Target, a bacterial DUF2914 domain-containing protein: MIILTGEQMFTIIGSMAIEIDEPIKVGAVFSRGEVRPVWFSWKGRQVKIKETAFTWKSREGRAVILHFSVTDGQGLYEVCYNKESLGWRITKSEEQ

Starting antibody Fv, with heavy (HC) and light (LC) chains each numbered sequentially: VH: DVQLVEPGAELVQPGASVKMSCKASGYNITDHRINWEKQRPGKGLEWIGNINPYIDVINYDDKFKSKATLTIDTSSNTAYMQLSSLTSEDSAVYYCTRRDSPVLAYWGQGTSVTVSS VL: DIVMTQSQKFMSTSVGDRVSITCKASQNIDASLAWYQQKPGQSPKALIYLARLRATGVPDRFTGSGSGTDFTLTISNVQSEDLADYFCLQTFDKPYTFGGGTKLEIK

In silico complex, binder last:
């Protein structure tokens, strides 16, 4: 959490990040009913998640979507987990 | 600075159509969803829908899907909403907004549409 | 559709007071709620998102709380410039829906 922070990071992500929507592969830890992504593959490279700034939920039809605002120390991303389909998608990326 | 610029007012006849603009500056309009909202005096705000120009997806509230049409012109960096078959119920201020997950962070000044009797 | 209810349509207060504005969702929306301020003749301005996080530039006298169905915007040390309509928005499920608004008047 953060950190101050969630506020500042969220504003920066929203200001500069590009909305996208692509399937990705994600390494995640599932523990005590919680999900925590630790890396994902996107555009032929693996992004190691250093920090999760936020999580939040939404719904698409009957599916609950878990949203994770994350950083690898260099870029800012949003990745999503569909609890119904068990699939992961990337929905925001900061363009460098 | 990010800005969304809308025209100030439109006076239109019942049964006609109106197309209003939302010109983005400070960013490329294809990088973020644009939402549209309706505000009637004393009636609060209603979300009409949004357009995601990156993946060409448009979502409408069912109440507006036969009334409103959302488009983007990337060459002018401008989003448009057209309202058809206007009635007095369509008289309102219409806002365009850019959502910076999960908040509507940037608002246009609003276009006031008045449908004459 | 998720109905957002702000039971107080009008509230009257004095400079320096503390006021709380409530918003109730018709079903669980987790923390996917934002608060907006609209001063007369102006476009809305975001105050709070994810129920409790302040938007950039918003004074810390504005605080948000709650999750699930019951949410509160609290304005401490009310100032004369806080004369406005305040409304909530849920973005948990489409269509996104707004509360009806609470008009805050300063005596």
């Amino acid at each position: 959490m953060i950190i101050l922070t969630g506020e500042q990071m969220f504003t920066i992500i929203g200001s500069m990040a590009i909305e996208i929507d692509e399937p990705i592969k994600v390494g995640a830890v599932f523990s005590r009913g919680e999900v925590r992504p630790v890396w994902f593959s996107w555009k032929g490279r693996q992004v190691k998640i250093k920090e999760t700034a936020f999580t939040w939920k939404s719904r698409e039809g009957r599916a609950v979507i878990l949203h994770f605002s994350v950083t690898d120390g260099q870029g800012l991303y949003e990745v999503c987990y569909n609890k119904e389909s068990l699939g992961w998608r990337i929905t925001k990326s900061e363009e460098q | 600075d990010v800005q969304l610029v809308e025209p100030g007012a439109e006076l239109v006849q019942p049964g006609a159509s109106v197309k209003m603009s939302c010109k983005a500056s400070g960013y490329n309009i294809t990088d973020h969803r644009i939402n549209w909202e309706k505000q009637r005096p004393g009636k609060g705000l209603e979300w009409i829908g949004n357009i995601n120009p990156y993946i060409d997806v448009i979502n409408y509230d069912d109440k507006f899907k036969s009334k409103a049409t959302l488009t983007i012109d990337t060459s002018s960096n401008t989003a448009y909403m057209q309202l058809s078959s206007l009635t007095s119920e369509d008289s309102a201020v219409y806002y365009c907004t850019r959502r910076d997950s999960p908040v509507l962070a940037y608002w246009g000044q609003g276009t006031s549409v008045t449908v004459s009797s | 559709d998720i109905v957002m209810t702000q039971s107080q349509k009008f509230m009257s207060t004095s400079v320096g007071d503390r006021v709380s504005i409530t918003c109730k969702a018709s079903q669980n929306i987790d923390a996917s709620l934002a608060w907006y301020q609209q001063k007369p003749g102006q476009s809305p301005k975001a105050l709070i998102y994810l129920a409790r996080l302040r938007a950039t530039g918003v004074p810390d006298r504005f605080t948000g709380s709650g999750s699930g169905t019951d949410f509160t915007l609290t304005i401490s040390n009310v100032q004369s410039e806080d004369l406005a309509d305040y409304f909530c928005l849920q973005t948990f499920d489409k269509p996104y829906t707004f509360g009806g608004g609470t008009k805050l008047e300063i005596k």

All structures here are computer models, and every effect on binding is predicted from them rather than measured.

Step 1. What does HC D31N do in CDR-H1, where the aspartate rests against target I18 and shares a backbone hydrogen bond with target E19?

Prediction: The substitution is expected to help, and this design becomes the reference, the running best on which later steps build. Asparagine keeps the same contacts, so they do not explain the gain. Removing a negative charge near the acidic target loop of E19, D21 and E22 may ease repulsion.

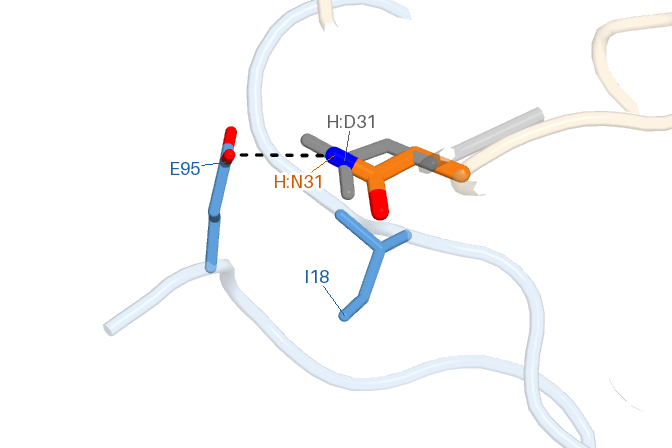
HC D31N beside target I18 and E95, with the old side chain in gray, the new one in orange and target residues in blue. Each close-up shows one of several predicted models, with close polar atoms joined by dashes; the discussion ignores those that don't recur across predictions.

Step 2. How does HC Y54D fare together with LC A55V? The CDR-H2 tyrosine lies against target I20, D21 and E22 and hydrogen-bonds to E22, while the CDR-L2 alanine makes no lasting target contact.

Prediction: Computed binding is about unchanged, and the reference stays. HC D54 only grazes target E19, and LC V55 still has no regular partner. HC I55 loses touch with target D21, while HC S101 meets target F54. Losses and gains may cancel, but the effects of the two substitutions cannot be separated.

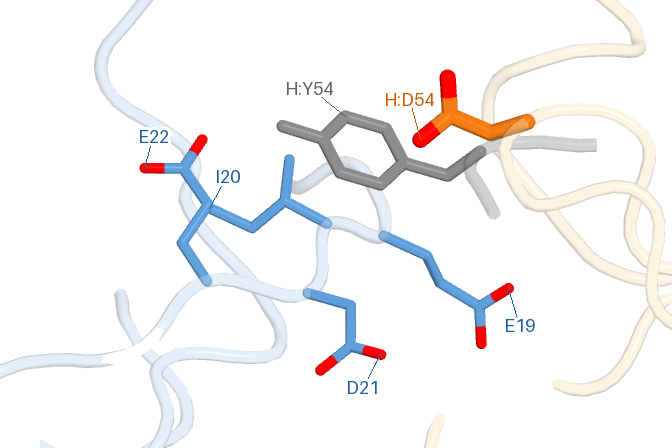
HC Y54D with target E19, I20, D21 and E22.

Step 3. What comes of HC D100N in CDR-H3, where the aspartate only brushes target G14, S15 and K92?

Prediction: The calculation is indifferent, so the aspartate stays. Asparagine settles against target E19, but neither this contact nor the removal of the charge seems to matter much.

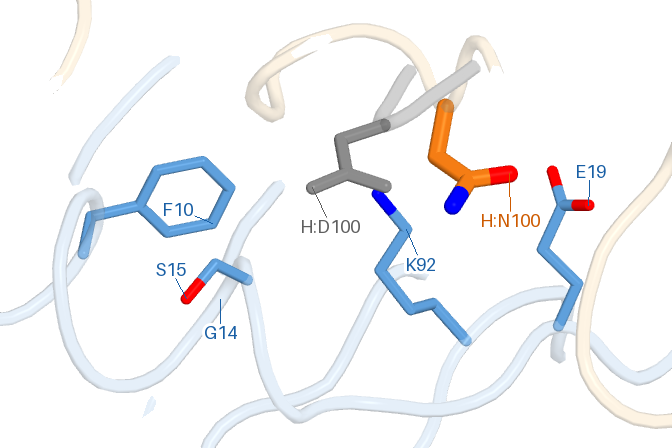
HC D100N among target F10, G14, S15, E19 and K92.

Step 4. What happens with HC V103L in CDR-H3 plus LC A55L in CDR-L2, when neither original residue consistently touches the target?

Prediction: The pair is favored by the calculation, and both leucines enter the reference. HC L103 still makes no lasting contact, LC L55 just reaches target I13, and HC S101 gains a hydrogen bond from its backbone to target K92. The larger side chains may help position CDR-H3, though neither can be credited alone.

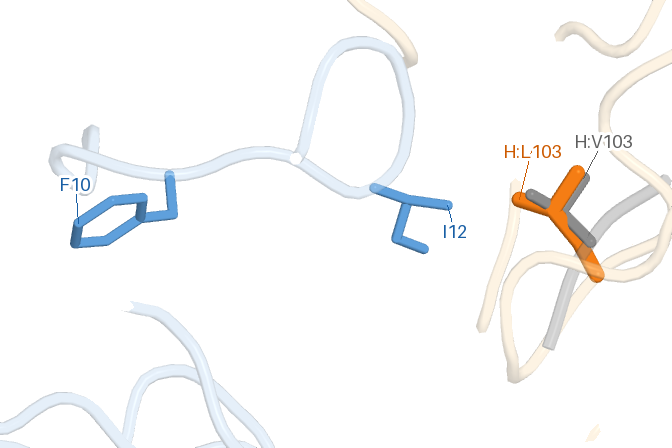
HC V103L with target F10 and I12.

Step 5. What is the effect of LC S32R in CDR-L1, where the serine hydrogen-bonds to the backbone of target K57?

Prediction: This is a large predicted loss, and the serine is kept. The model finds no reliable placement for the antibody, so new contacts cannot be assigned. A site this close to the target backbone probably suits a short hydroxyl side chain and leaves too little room for arginine.

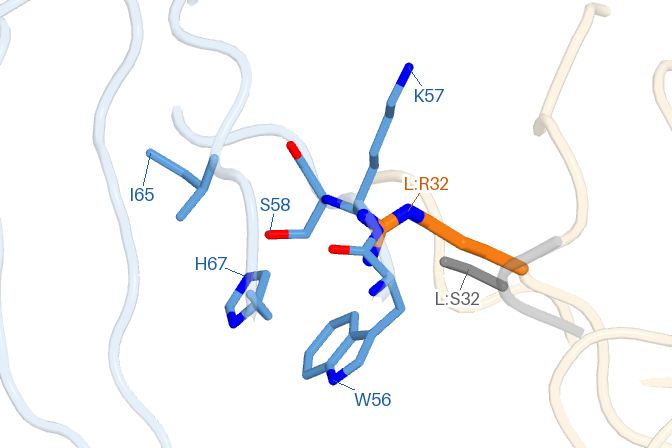
LC S32R laid onto the reference pose, with target W56, K57, S58, I65 and H67.

Step 6. How does HC Y54I compare with the tyrosine, which spans target I20 to E22 and hydrogen-bonds to E22?

Prediction: The variant is predicted to bind worse and is set aside. Isoleucine touches target E19 instead. HC N31 loses its hold on target I18 and E19, and HC R33 loses its backbone hydrogen bond to that glutamate. Target E19 now lies against HC H32 and near the like charge of HC D100, while LC D30 gains a hydrogen bond to the backbone of target K57. The shorter, branched side chain seems to disturb how the heavy chain holds the whole loop.

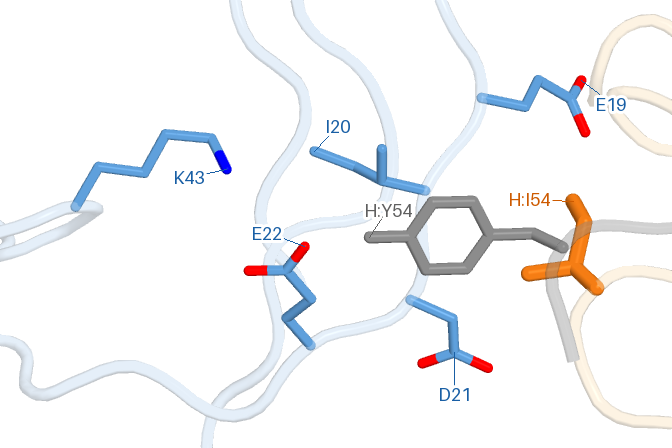
HC Y54I with target E19 through E22 and K43.

Step 7. What about HC Y54H, which puts a different ring in place of the tyrosine lying along target I20, D21 and E22?

Prediction: Histidine is disfavored by the calculation, leaving the reference as it is. The antibody shifts on the target, and the new ring touches only target I20. It probably lacks the reach to reproduce the tyrosine's hydrogen bond with target E22.

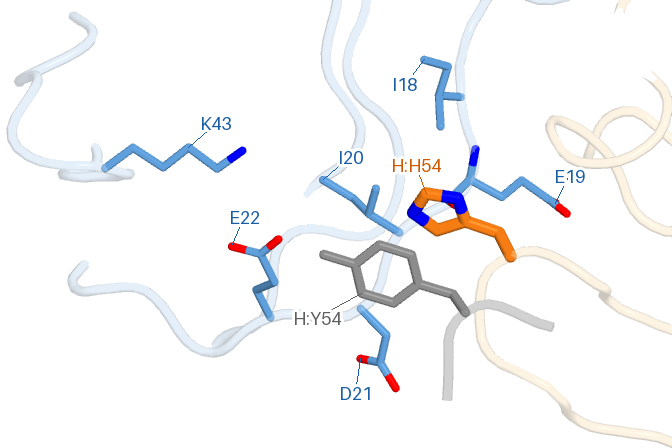
HC Y54H with target I18 through E22 and K43.

Step 8. What follows from HC P102F in CDR-H3, where the proline sits against target W56?

Prediction: The substitution is expected to hurt and is not kept. Phenylalanine touches target F54 as well as W56, but the binding pose moves and the backbone of HC S101 loses its hydrogen bond to target K92. Compact, rigid proline may support a loop shape that is worth more than extra aromatic contact.

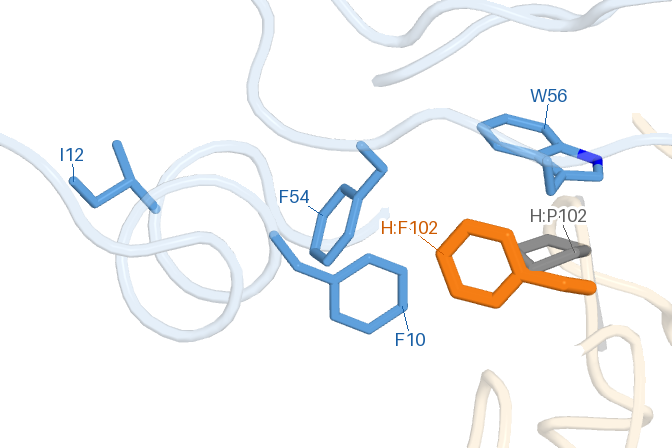
HC P102F near target F10, I12, F54 and W56.

Step 9. How do HC Y54T and HC P102F behave together, replacing the tyrosine on target I20 to E22 and the proline on target W56?

Prediction: The combination gives a predicted loss, and neither substitution is carried forward. HC T54 hydrogen-bonds to the backbone of target E19, and HC F102 contacts target F54 and W56. HC S101 now touches target W56 and bonds to target K92 through its side chain instead of its backbone. These contacts apparently fail to make up for those given up. Since HC P102F is disfavored alone, this step leaves the threonine's share unclear.

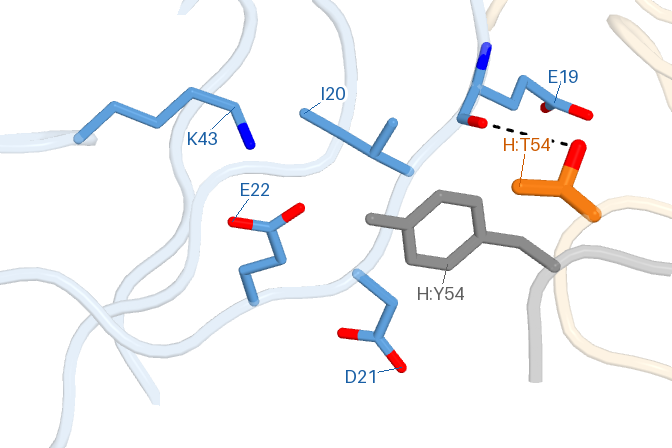
HC Y54T with target E19 through E22 and K43.

Step 10. What does LC D93S do in CDR-L3, where the aspartate lies against target R59 and forms a salt bridge with it?

Prediction: With serine the antibody is predicted to bind worse, so the aspartate remains. Serine still touches target R59 but cannot pair with its positive charge, which makes the missing salt bridge the likely cause.

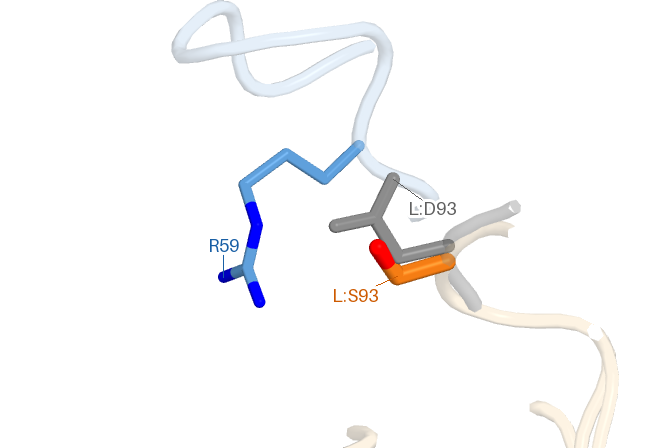
LC D93S beside target R59.

Step 11. What results from LC D30N with LC L50S? The CDR-L1 aspartate touches target K57, and the CDR-L2 leucine rests on target F54 and W56.

Prediction: The pair is strongly disfavored by the calculation and is dropped. No dependable binding arrangement emerges from which to read contacts. Serine would cover the aromatic rings poorly, and asparagine would remove a negative charge beside a lysine. Either or both could be responsible.

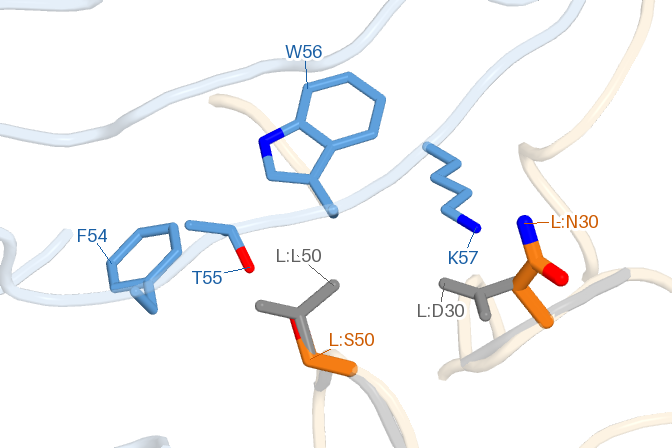
LC L50S and LC D30N laid onto the reference pose, with target F54, T55, W56 and K57.

Step 12. How does LC S32T fare at the serine that hydrogen-bonds to the backbone of target K57?

Prediction: Threonine brings a predicted gain and joins the reference. It preserves the hydrogen bond and adds contact with target W56. HC S101 also meets that tryptophan, and LC D30 forms a salt bridge with target K57. Unlike arginine, threonine retains the hydroxyl and adds only a methyl group, which plausibly fills a small gap beside the ring.

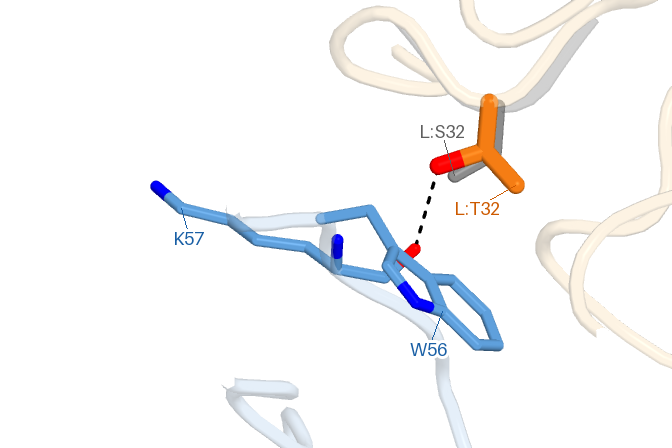
LC S32T with target W56 and K57.

Step 13. What is the effect of HC N52L in CDR-H2, where the asparagine has no regular partner on the target?

Prediction: Leucine is expected to hurt, and the reference stands. It reaches target E19, and HC N31 gains a hydrogen bond to target E95. However, HC Y54 loses contact with target D21 and E22, hydrogen bond included. The new contact seems to come at the expense of a more useful neighbor.

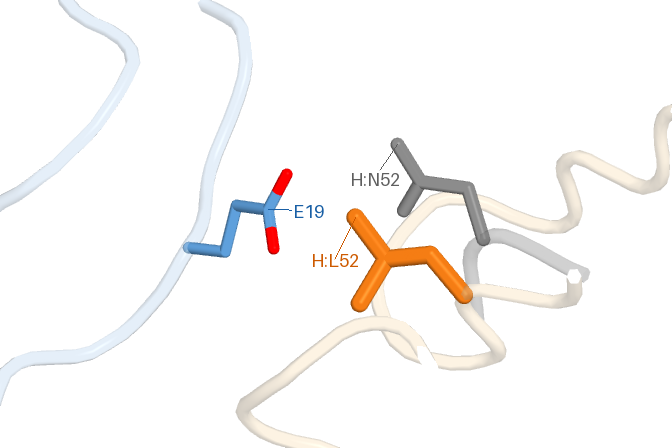
HC N52L beside target E19.

Step 14. What happens when HC V57K places a positive charge at a CDR-H2 position with no lasting target contact?

Prediction: No real change in binding is expected, and the valine stays. Lysine does not engage the target either, and is probably too far from the acidic loop for its charge to count.

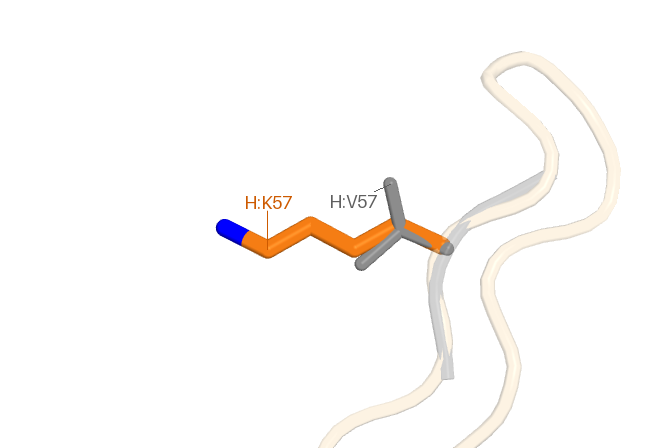
HC V57K, with no target residue close enough to be drawn.

Step 15. What does HC Y54T do alone, replacing the ring that covers target I20, D21 and E22?

Prediction: The calculation disfavors it, so the tyrosine is retained. Threonine touches target E19 and I20 and hydrogen-bonds to the E19 backbone, but no longer reaches target D21 or E22. A hydroxyl on a short side chain appears to be a poor stand-in for one at the tip of a ring.

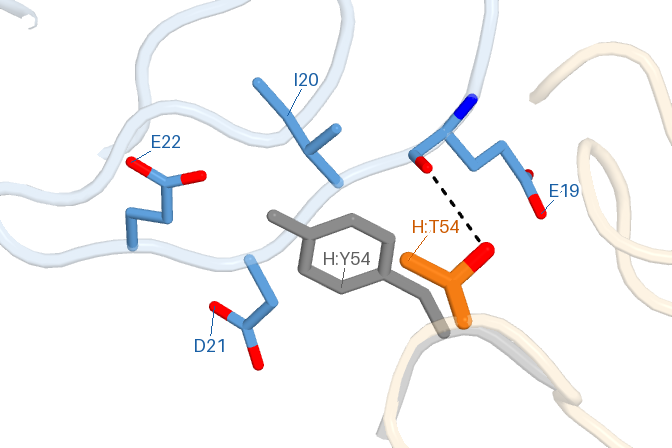
HC Y54T with target E19, I20, D21 and E22.

Step 16. What comes of HC N31I, where the asparagine touches target I18 and shares a backbone hydrogen bond with target E19?

Prediction: Modelled binding stays about level, and the asparagine is kept. Isoleucine makes the same contacts, although HC R33 no longer rests against target E19. A backbone bond can survive very different side chains, and the tie fits the idea that the earlier gain here comes from removing a negative charge.

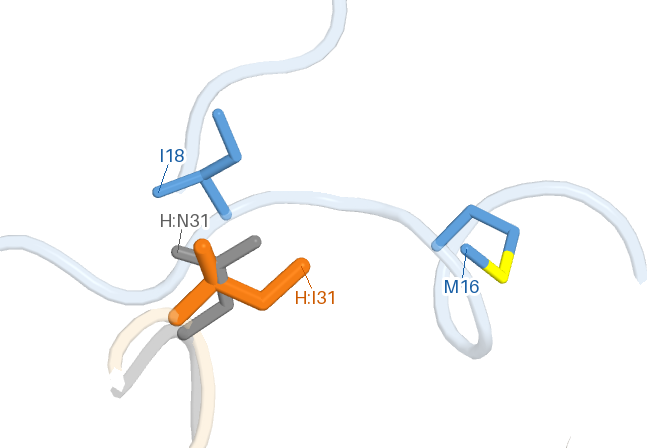
HC N31I near target M16 and I18.

Which design comes out best? It is the reference from step 12, carrying HC D31N, HC V103L, LC A55L and LC S32T. It is predicted to bind far better than the starting antibody, and its interface is modelled with confidence.

Its sequence: VH: DVQLVEPGAELVQPGASVKMSCKASGYNITNHRINWEKQRPGKGLEWIGNINPYIDVINYDDKFKSKATLTIDTSSNTAYMQLSSLTSEDSAVYYCTRRDSPLLAYWGQGTSVTVSS VL: DIVMTQSQKFMSTSVGDRVSITCKASQNIDATLAWYQQKPGQSPKALIYLARLRLTGVPDRFTGSGSGTDFTLTISNVQSEDLADYFCLQTFDKPYTFGGGTKLEIK

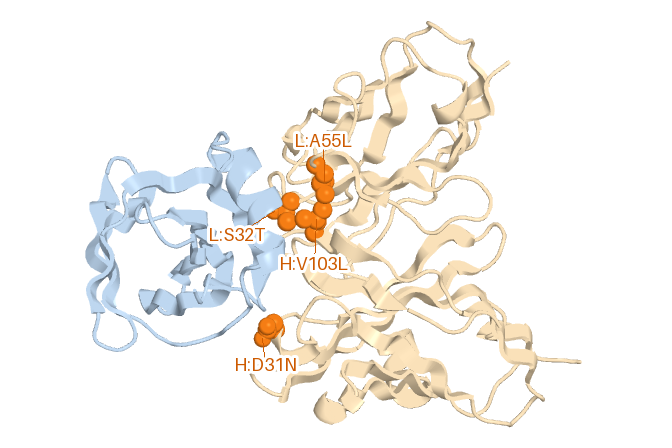
The whole final complex, with the target in pale blue, the binder in pale orange and side chains that differ from the start as orange spheres.

What does this target want from a binder? Along the target strand from F54 to R59, the predictions favor close nonpolar cover for the aromatic rings and acidic partners for the basic residues. LC Y49, LC L50 and HC P102 supply the cover, and LC F92 lies along target K57 to R59. A small hydroxyl side chain, preferably threonine, suits LC 32. LC D30 pairs with target K57, and aspartate is favored over serine at LC 93 beside target R59, although the final model shows contact there without the salt bridge. The leucines at HC 103 and LC 55 are favored as a pair, probably for indirect support.

On the target loop from A17 to E22, the predictions favor an uncharged residue at HC 31, within a CDR-H1 that bonds to the target backbone and pairs HC R33 with target E19. Tyrosine is preferred at HC 54: every lone replacement tried is disfavored, and aspartate draws level only in an earlier reference and alongside LC A55V.

The predictions argue most strongly against arginine at LC 32 and against giving up LC D30 and LC L50 together. They also disfavor phenylalanine at HC 102 and leucine at HC 52, each of which gains contact of its own while a neighbor loses a hydrogen bond.